The target is a RelE/ParE family toxin of a type II toxin-antitoxin system, from Paratractidigestivibacter sp.

Target sequence: MVRLLARAYEDLLGLDAHHGRTGGAEPFPSDVVIDKLRLLEEFPLAGPLHHDRYLADRGYRKLLADKWLAIYRVEGNDVLVARVFHQRADYLKGLKGAFGE

Starting nanobody, numbered sequentially along the chain: QVQLVESGGGPVEAGGSLRLSCAASGRTLSNYVFAWFRQAPGKEREFLSVLYWNSPAYSIADSVKGRFTMSRDPAKITVYLQMNGLKPEDTAVYYCAALDSSRLSSGGPVRDLLDWGQGTQVTVSS

The two are predicted to dock like this:
Amino acid sequence: MVRLLARAYEDLLGLDAHHGRTGGAEPFPSDVVIDKLRLLEEFPLAGPLHHDRYLADRGYRKLLADKWLAIYRVEGNDVLVARVFHQRADYLKGLKGAFGE
Amino acid sequence: QVQLVESGGGPVEAGGSLRLSCAASGRTLSNYVFAWFRQAPGKEREFLSVLYWNSPAYSIADSVKGRFTMSRDPAKITVYLQMNGLKPEDTAVYYCAALDSSRLSSGGPVRDLLDWGQGTQVTVSS
């Protein structure tokens, strides 16, 4: 089962709020990301392990949906989506702190 | 609607290697996901690996990690499964599958969106 954790949901709300101020007729970022995440229903491992060793060692994977990057991991039968960032965001230092302890 | 033709299967001795090919035809692959599965006699179909067409990175099932790798060649419109250190338990029909990820917005079951090849037999003798 694909589940959005609280912080990932907050990330999507922020992306959608920005889009609503600037995006015009384009689909909302949350729609684009959620549609792509459905791939993980059949292919939980579709996203490669994250390129950062610390995250990869903890099982984090990345899935690119348009210009947004979903960071997730598999636990048993669940796919847990932890965060969603713009693909060019410099998120690693802050993210490793949040996962570190 | 992509047509997939697997090849490269056949008999092989334990410890040997094979490279399976899955030639894709029919059209634009920019949003496609490709996967390898296998089905041994009397067992359910087993996931092996998956790759986005637009990315050289792939994911591999733990059961074959370290022995199998997946790749693609955009010039030949082909995905590959390189199988090393083959064991008799790897004996199966190997299937290539593809999904146009742009169809995920359709709302139907994702498994119904897959295109499948006819399969290629791999037989590993001891």

All structures here are computed, and each verdict rests on a prediction about the interface, with no affinity measured.

Round 1 makes the substitution V110L in the nanobody's CDR3, where the valine lies against target residues R38 and E42. The variant underperforms in silico, and no reliable binding pose emerges. Leucine is also hydrophobic but reaches farther, so the space beside this target helix may be too shallow for it. The starting design remains the parent, meaning the best design so far, on which each substitution is made and against which it is judged.

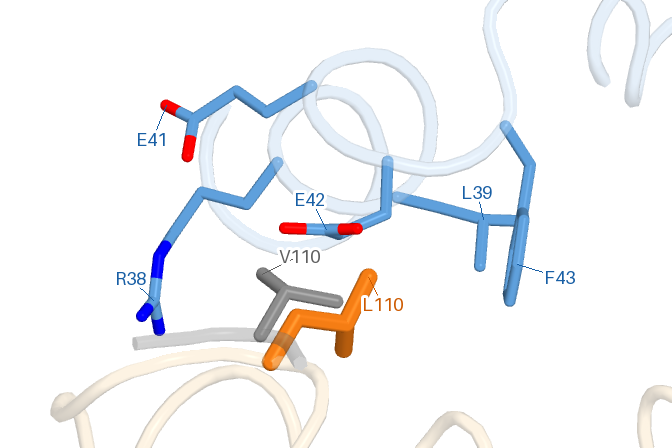
V110L near target R38, L39, E41, E42 and F43, with the old side chain gray, the new one orange and the target's residues blue. Throughout, dashed lines are the polar contacts of just the one model drawn; the text goes by what most predictions agree on, which may be fewer bonds.

Round 2 tries A35L in CDR1. The alanine touches the ring of target F43, as do the nanobody's F37, F47, V50 and L114. Predicted binding is reduced, and the variant cannot be placed on the target with confidence. With so many neighbors around one ring, there is probably little room for anything larger than a methyl group.

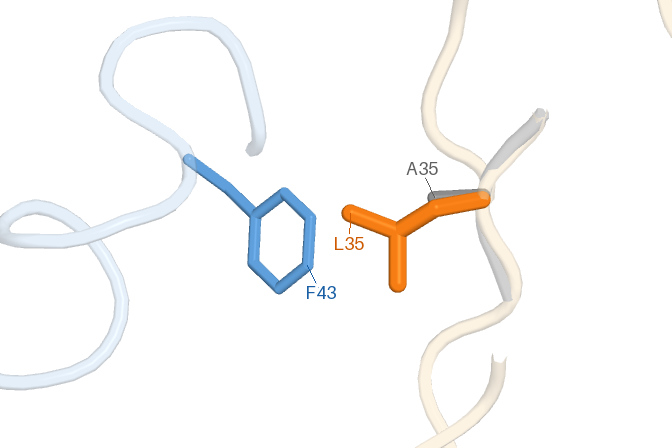
A35L overlaid on the parent's pose, with target F43.

In round 3, L104Y replaces a CDR3 leucine that nestles among target D35, K36, R38 and L39 while its backbone hydrogen-bonds to R38. The substitution is predicted to be deleterious. The resulting pose is too uncertain to interpret, but a long, flat ring plausibly fits less well than leucine between L39 and the aliphatic stems of the charged residues.

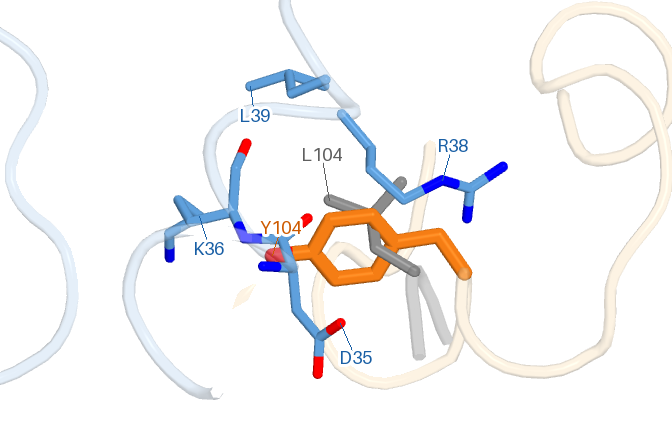
L104Y superimposed on the parent's pose, beside target D35, K36, R38 and L39.

Round 4 turns to CDR2 with S59Y. The serine rests on target L45 and hydrogen-bonds to the backbone of L45 and G47, as well as to R61. Tyrosine is predicted to destabilize the complex, and no dependable pose is found. It still offers a hydroxyl, but much farther from the main chain, probably beyond the spot where those partners converge.

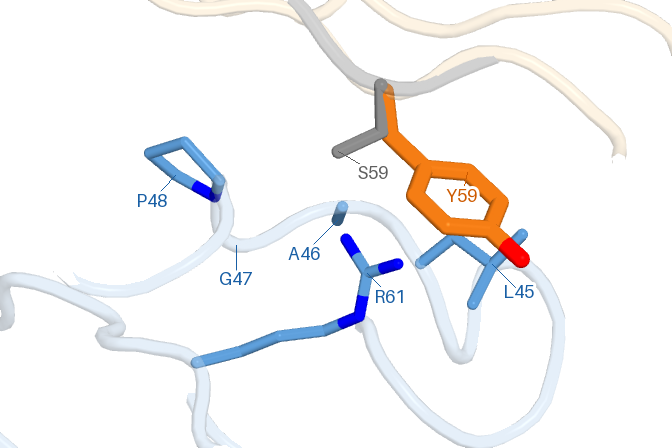
S59Y laid onto the parent's pose, with target L45, A46, G47, P48 and R61.

Round 5 tests V33S, at a CDR1 valine in contact with target L39. This is predicted to be harmful, leaving the binding mode unresolved. Serine is smaller and polar, so it likely gives up nonpolar contact with the leucine without finding a hydrogen-bond partner in return.

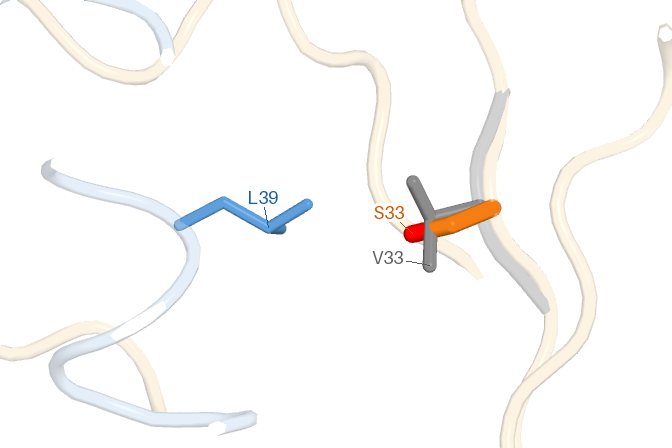
V33S on the parent's pose, next to target L39.

The substitution in round 6 is L114Y, where the CDR3 leucine forms part of the surface around target F43. The variant underperforms the parent in silico and has no trustworthy pose. Aromatic rings can pack well together, but here the added bulk and hydroxyl may disturb an already close fit.

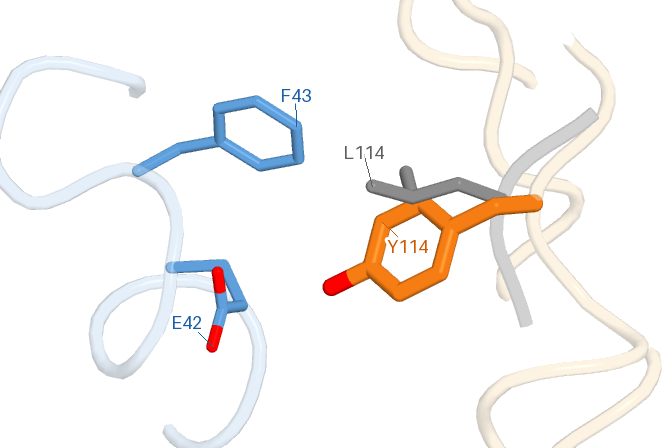
L114Y overlaid on the parent's pose, with target E42 and F43.

Round 7 returns to the nanobody's V110, against target R38 and E42, with V110R. Predicted binding is reduced, again without a well-defined complex. Arginine could in principle pair with E42, but it would also sit near the positive R38. Since uncharged leucine underperforms too, excess length is the simpler explanation.

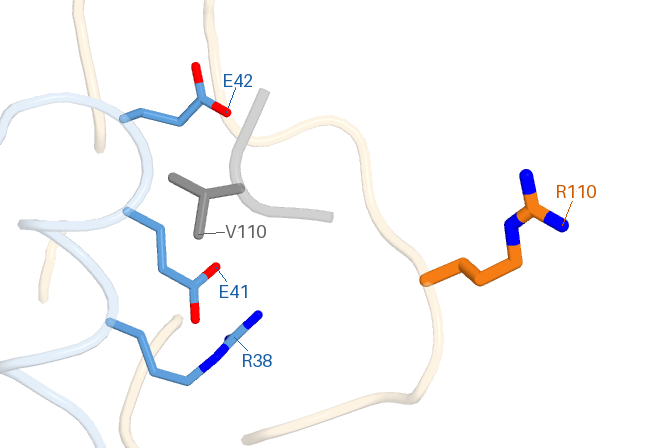
V110R placed on the parent's pose, near target R38, E41 and E42.

Round 8 introduces G108Y in CDR3, where the glycine's backbone hydrogen-bonds to target R38. The substitution is predicted to be neutral, so the parent stays. Tyrosine keeps that bond, which needs no side chain, and adds no contact of its own. Elsewhere, the nanobody's S59 loses its bond to target R61, and its L99 and R111 stop packing against target L39 and E42, respectively, at no evident net cost.

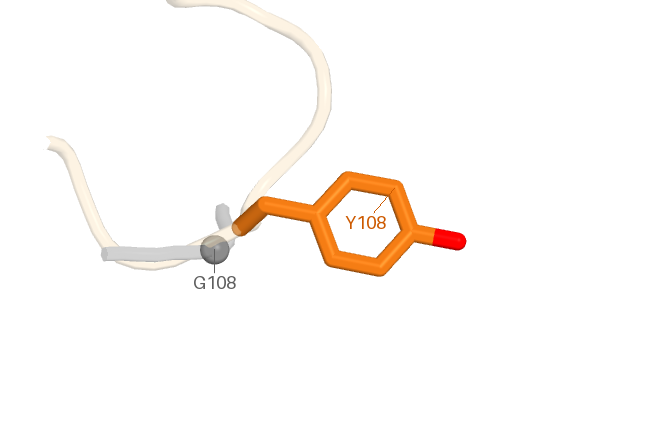
G108Y, with no target residue close enough to be drawn.

In round 9, A35T revisits the CDR1 alanine beside target F43. Threonine is predicted to destabilize the complex, and the variant's placement is uncertain. Both a hydrophobic and a smaller polar replacement have now underperformed, which suggests that size is the constraint here.

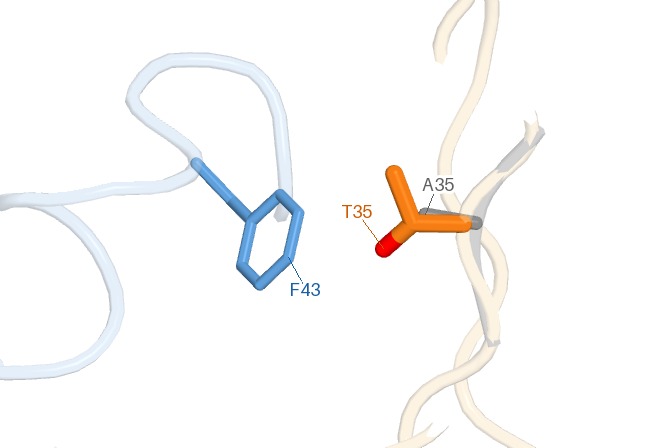
A35T superimposed on the parent's pose, with target F43.

Round 10 makes S101L, at a CDR3 serine that only grazes target K36. Predicted binding is improved, and this variant becomes the parent. The leucine packs against target L39, likely covering hydrophobic surface that serine could not. That gain apparently outweighs the contacts lost between the nanobody's V33, Y52 and A57 and the target's L39, L63 and P48, respectively.

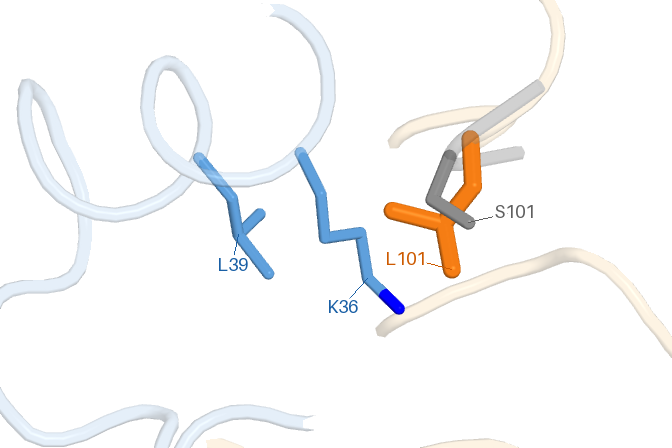
S101L with target K36 and L39.

Round 11 tries P56G in CDR2, where the proline has no lasting contact with the target. The variant outperforms the parent in silico and replaces it, so L101 and G56 are both carried forward. Glycine makes no lasting contact either, so the contacts do not explain the gain. Removing proline's backbone constraint may let the loop settle more comfortably.

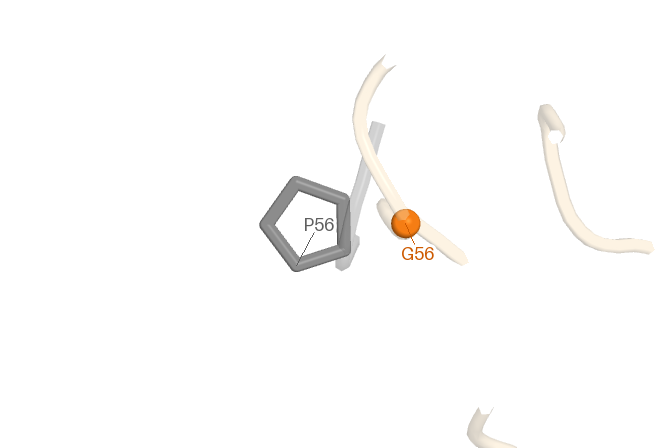
P56G, with no target residue near enough to show.

Round 12 changes the neighboring residue with A57S. In the current parent, this alanine no longer touches the target consistently. Predicted binding is unchanged, and alanine is retained. The serine also stays clear of the target, so its hydroxyl presumably has nothing to contribute.

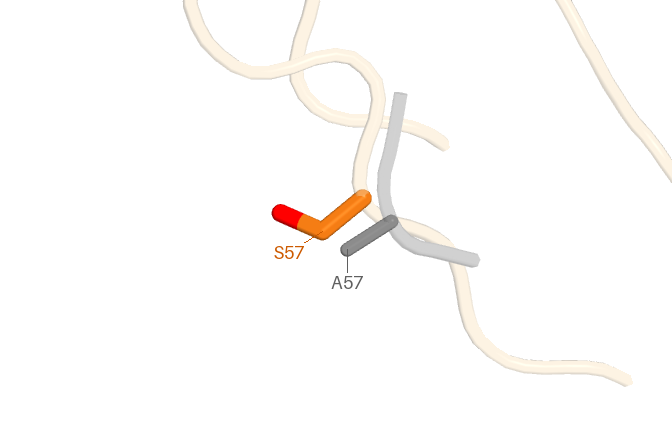
A57S, with no target residue within drawing range.

Round 13 tests G108E, at the CDR3 glycine whose backbone bonds to target R38. The substitution is predicted to be harmful. That bond survives, but no salt bridge forms, and R38 loses both its packing against the nanobody's L104 and a backbone hydrogen bond from the nanobody's S106. Tyrosine was tolerated here in an earlier parent, so bulk alone is an unlikely cause. The negative charge may instead disturb how the loop sits around the arginine.

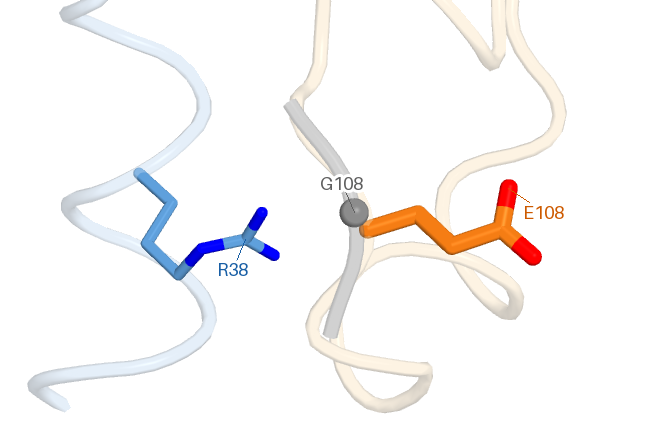
G108E beside target R38.

In round 14, S106K alters the CDR3 serine that makes this other backbone bond to target R38. Lysine is predicted to be harmless but brings no gain, and the parent is kept. The bond persists, as is reasonable for a main-chain interaction, and the new side chain probably points toward solvent.

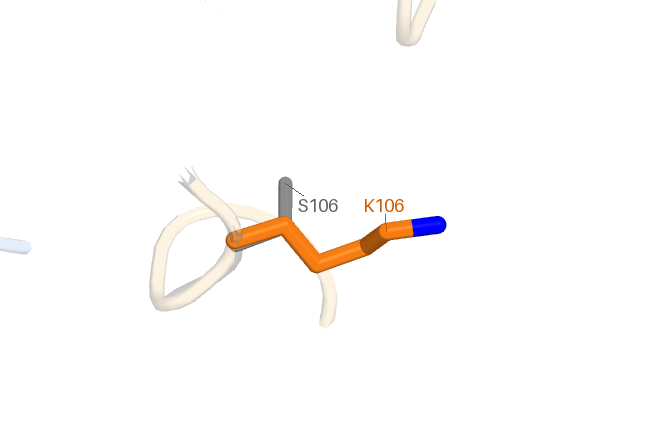
S106K, with no target residue close enough to appear.

Round 15 makes L99F in CDR3, where the leucine now only brushes target L39 and F43. The variant underperforms in silico. Phenylalanine does pack against both residues, and the nanobody's V33 gains contact with F43, but its S106 loses the backbone bond to target R38. The ring may win its contacts by displacing the loop, a reminder that more local packing need not improve the whole interface.

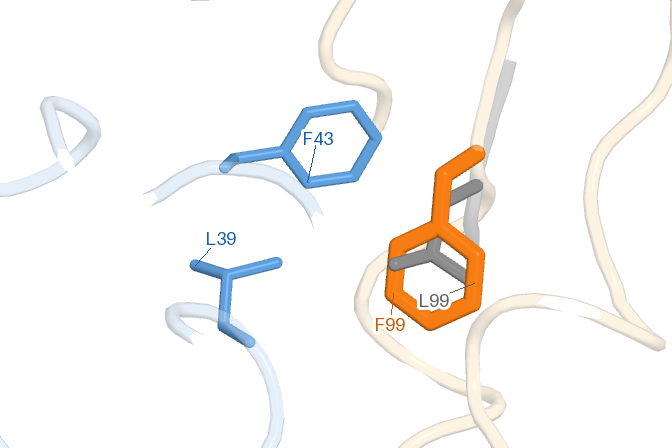
L99F with target L39 and F43.

Round 16 tries Y52L in CDR2. In this parent, the tyrosine lies against target A46 and hydrogen-bonds to its backbone. The substitution is predicted to be beneficial and joins L101 and G56 in the new parent. Leucine itself only skims target L39, A46 and P48. Around it, the nanobody's V33 regains target L39, V50 reaches target L45, and S59 recovers its bond to target R61, while F47 loses L45 and S106 loses its bond to R38. The smaller side chain seems to let its neighbors seat better, even at the price of hydrogen bonds.

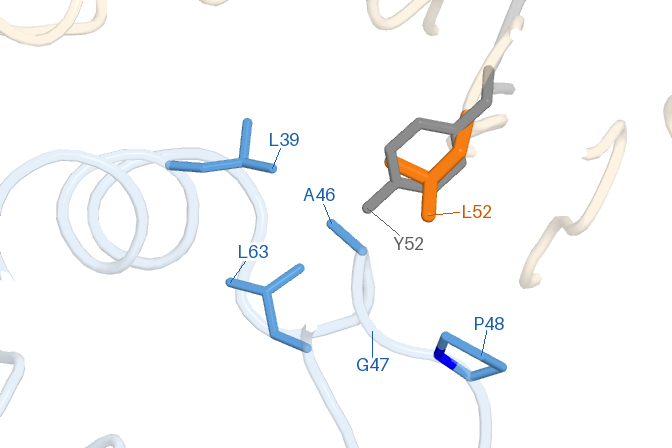
Y52L among target L39, A46, G47, P48 and L63.

Round 17 introduces G107Y at a CDR3 glycine in marginal contact with target R38. Predicted binding is unchanged, so glycine stays. The tyrosine finds no stable partner and likely faces outward. The nanobody's S106 regains its bond to R38, while its V110 loses a contact that the parent makes with target E41.

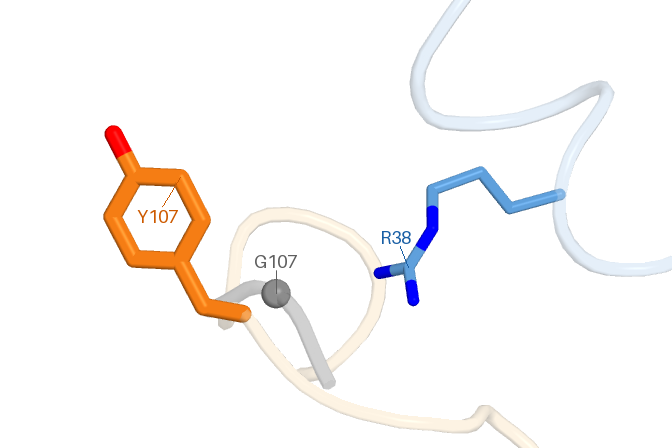
G107Y near target R38.

Round 18 puts serine at the same glycine on the fringe of target R38, giving G107S. This too is predicted to be neutral and is not kept. Serine makes no persistent contact, although the bond between the nanobody's S106 and R38 again returns. Similar results for a large and a small residue suggest that this side chain matters little.

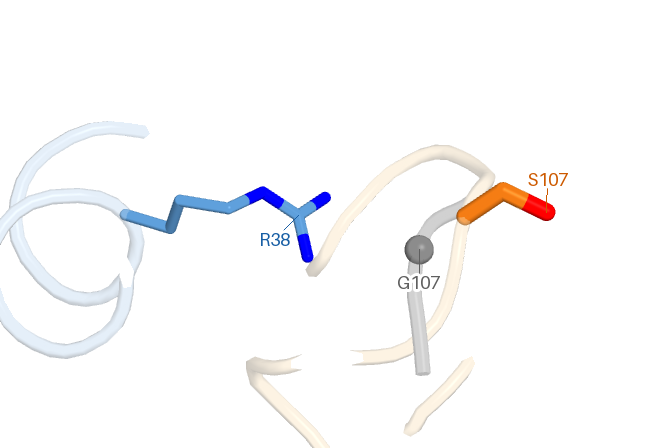
G107S near target R38.

Round 19 tests V110K, with the nanobody's valine now lying against target R38, E41 and E42. Predicted binding is sharply reduced, and no credible pose remains. Despite the nearby glutamates, lysine is no substitute for valine. Leucine, arginine and lysine all extend farther, which points to a shallow site suited to a short, branched side chain.

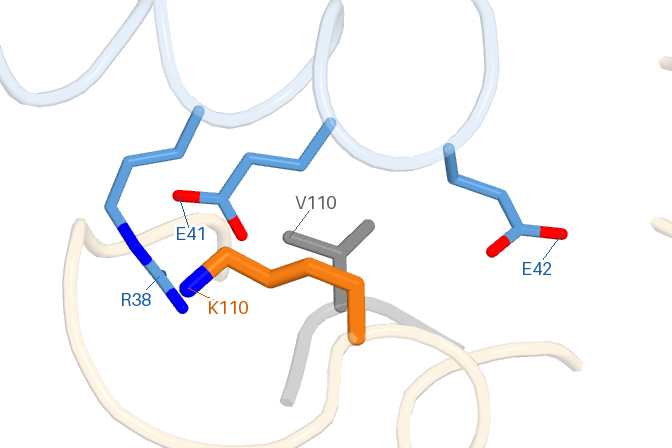
V110K overlaid on the parent's pose, with target R38, E41 and E42.

The best design overall is the round 16 variant, carrying Y52L, P56G and S101L. It outperforms the starting nanobody in silico by a wide margin, although its predicted interface is only moderately confident.

Final sequence: QVQLVESGGGPVEAGGSLRLSCAASGRTLSNYVFAWFRQAPGKEREFLSVLLWNSGAYSIADSVKGRFTMSRDPAKITVYLQMNGLKPEDTAVYYCAALDLSRLSSGGPVRDLLDWGQGTQVTVSS

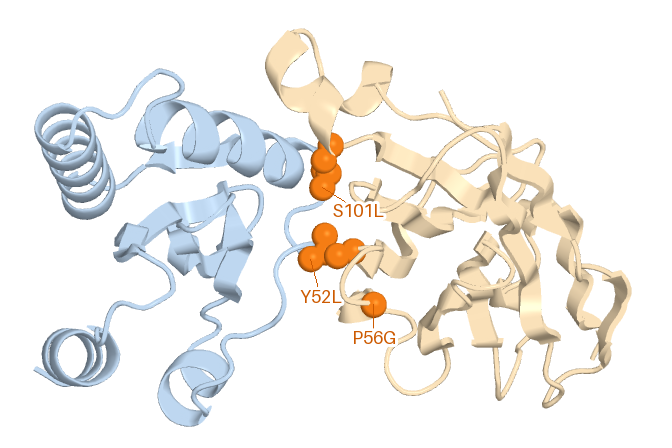
The final complex, with the target pale blue, the nanobody pale orange and side chains that differ from the start shown as orange spheres.

For this target, the predictions favor close nonpolar packing around F43 and L39. The nanobody surrounds F43 with V33, A35, F37, F47, V50 and L114, and position 35 appears to need a very small side chain. It covers L39 with V33, L101 and L104, with leucine preferred to serine at 101 and valine to serine at 33. Along the same target helix, compact V110 fits against R38, E41 and E42, R111 forms a salt bridge with E42, and the backbones of L104 and G108 hold R38. In CDR2, the short hydroxyl-bearing S59 suits the target's L45 backbone and R61, while leucine at 52 and glycine at 56 seem to help indirectly.

The predictions disfavor aromatic replacements at nanobody positions 59, 99, 104 and 114, longer side chains at 35 and 110, and glutamate at 108. Charges placed near oppositely charged target residues bring no predicted benefit in these rounds. Positions 57, 106 and 107 tolerate the substitutions tried but gain nothing from them.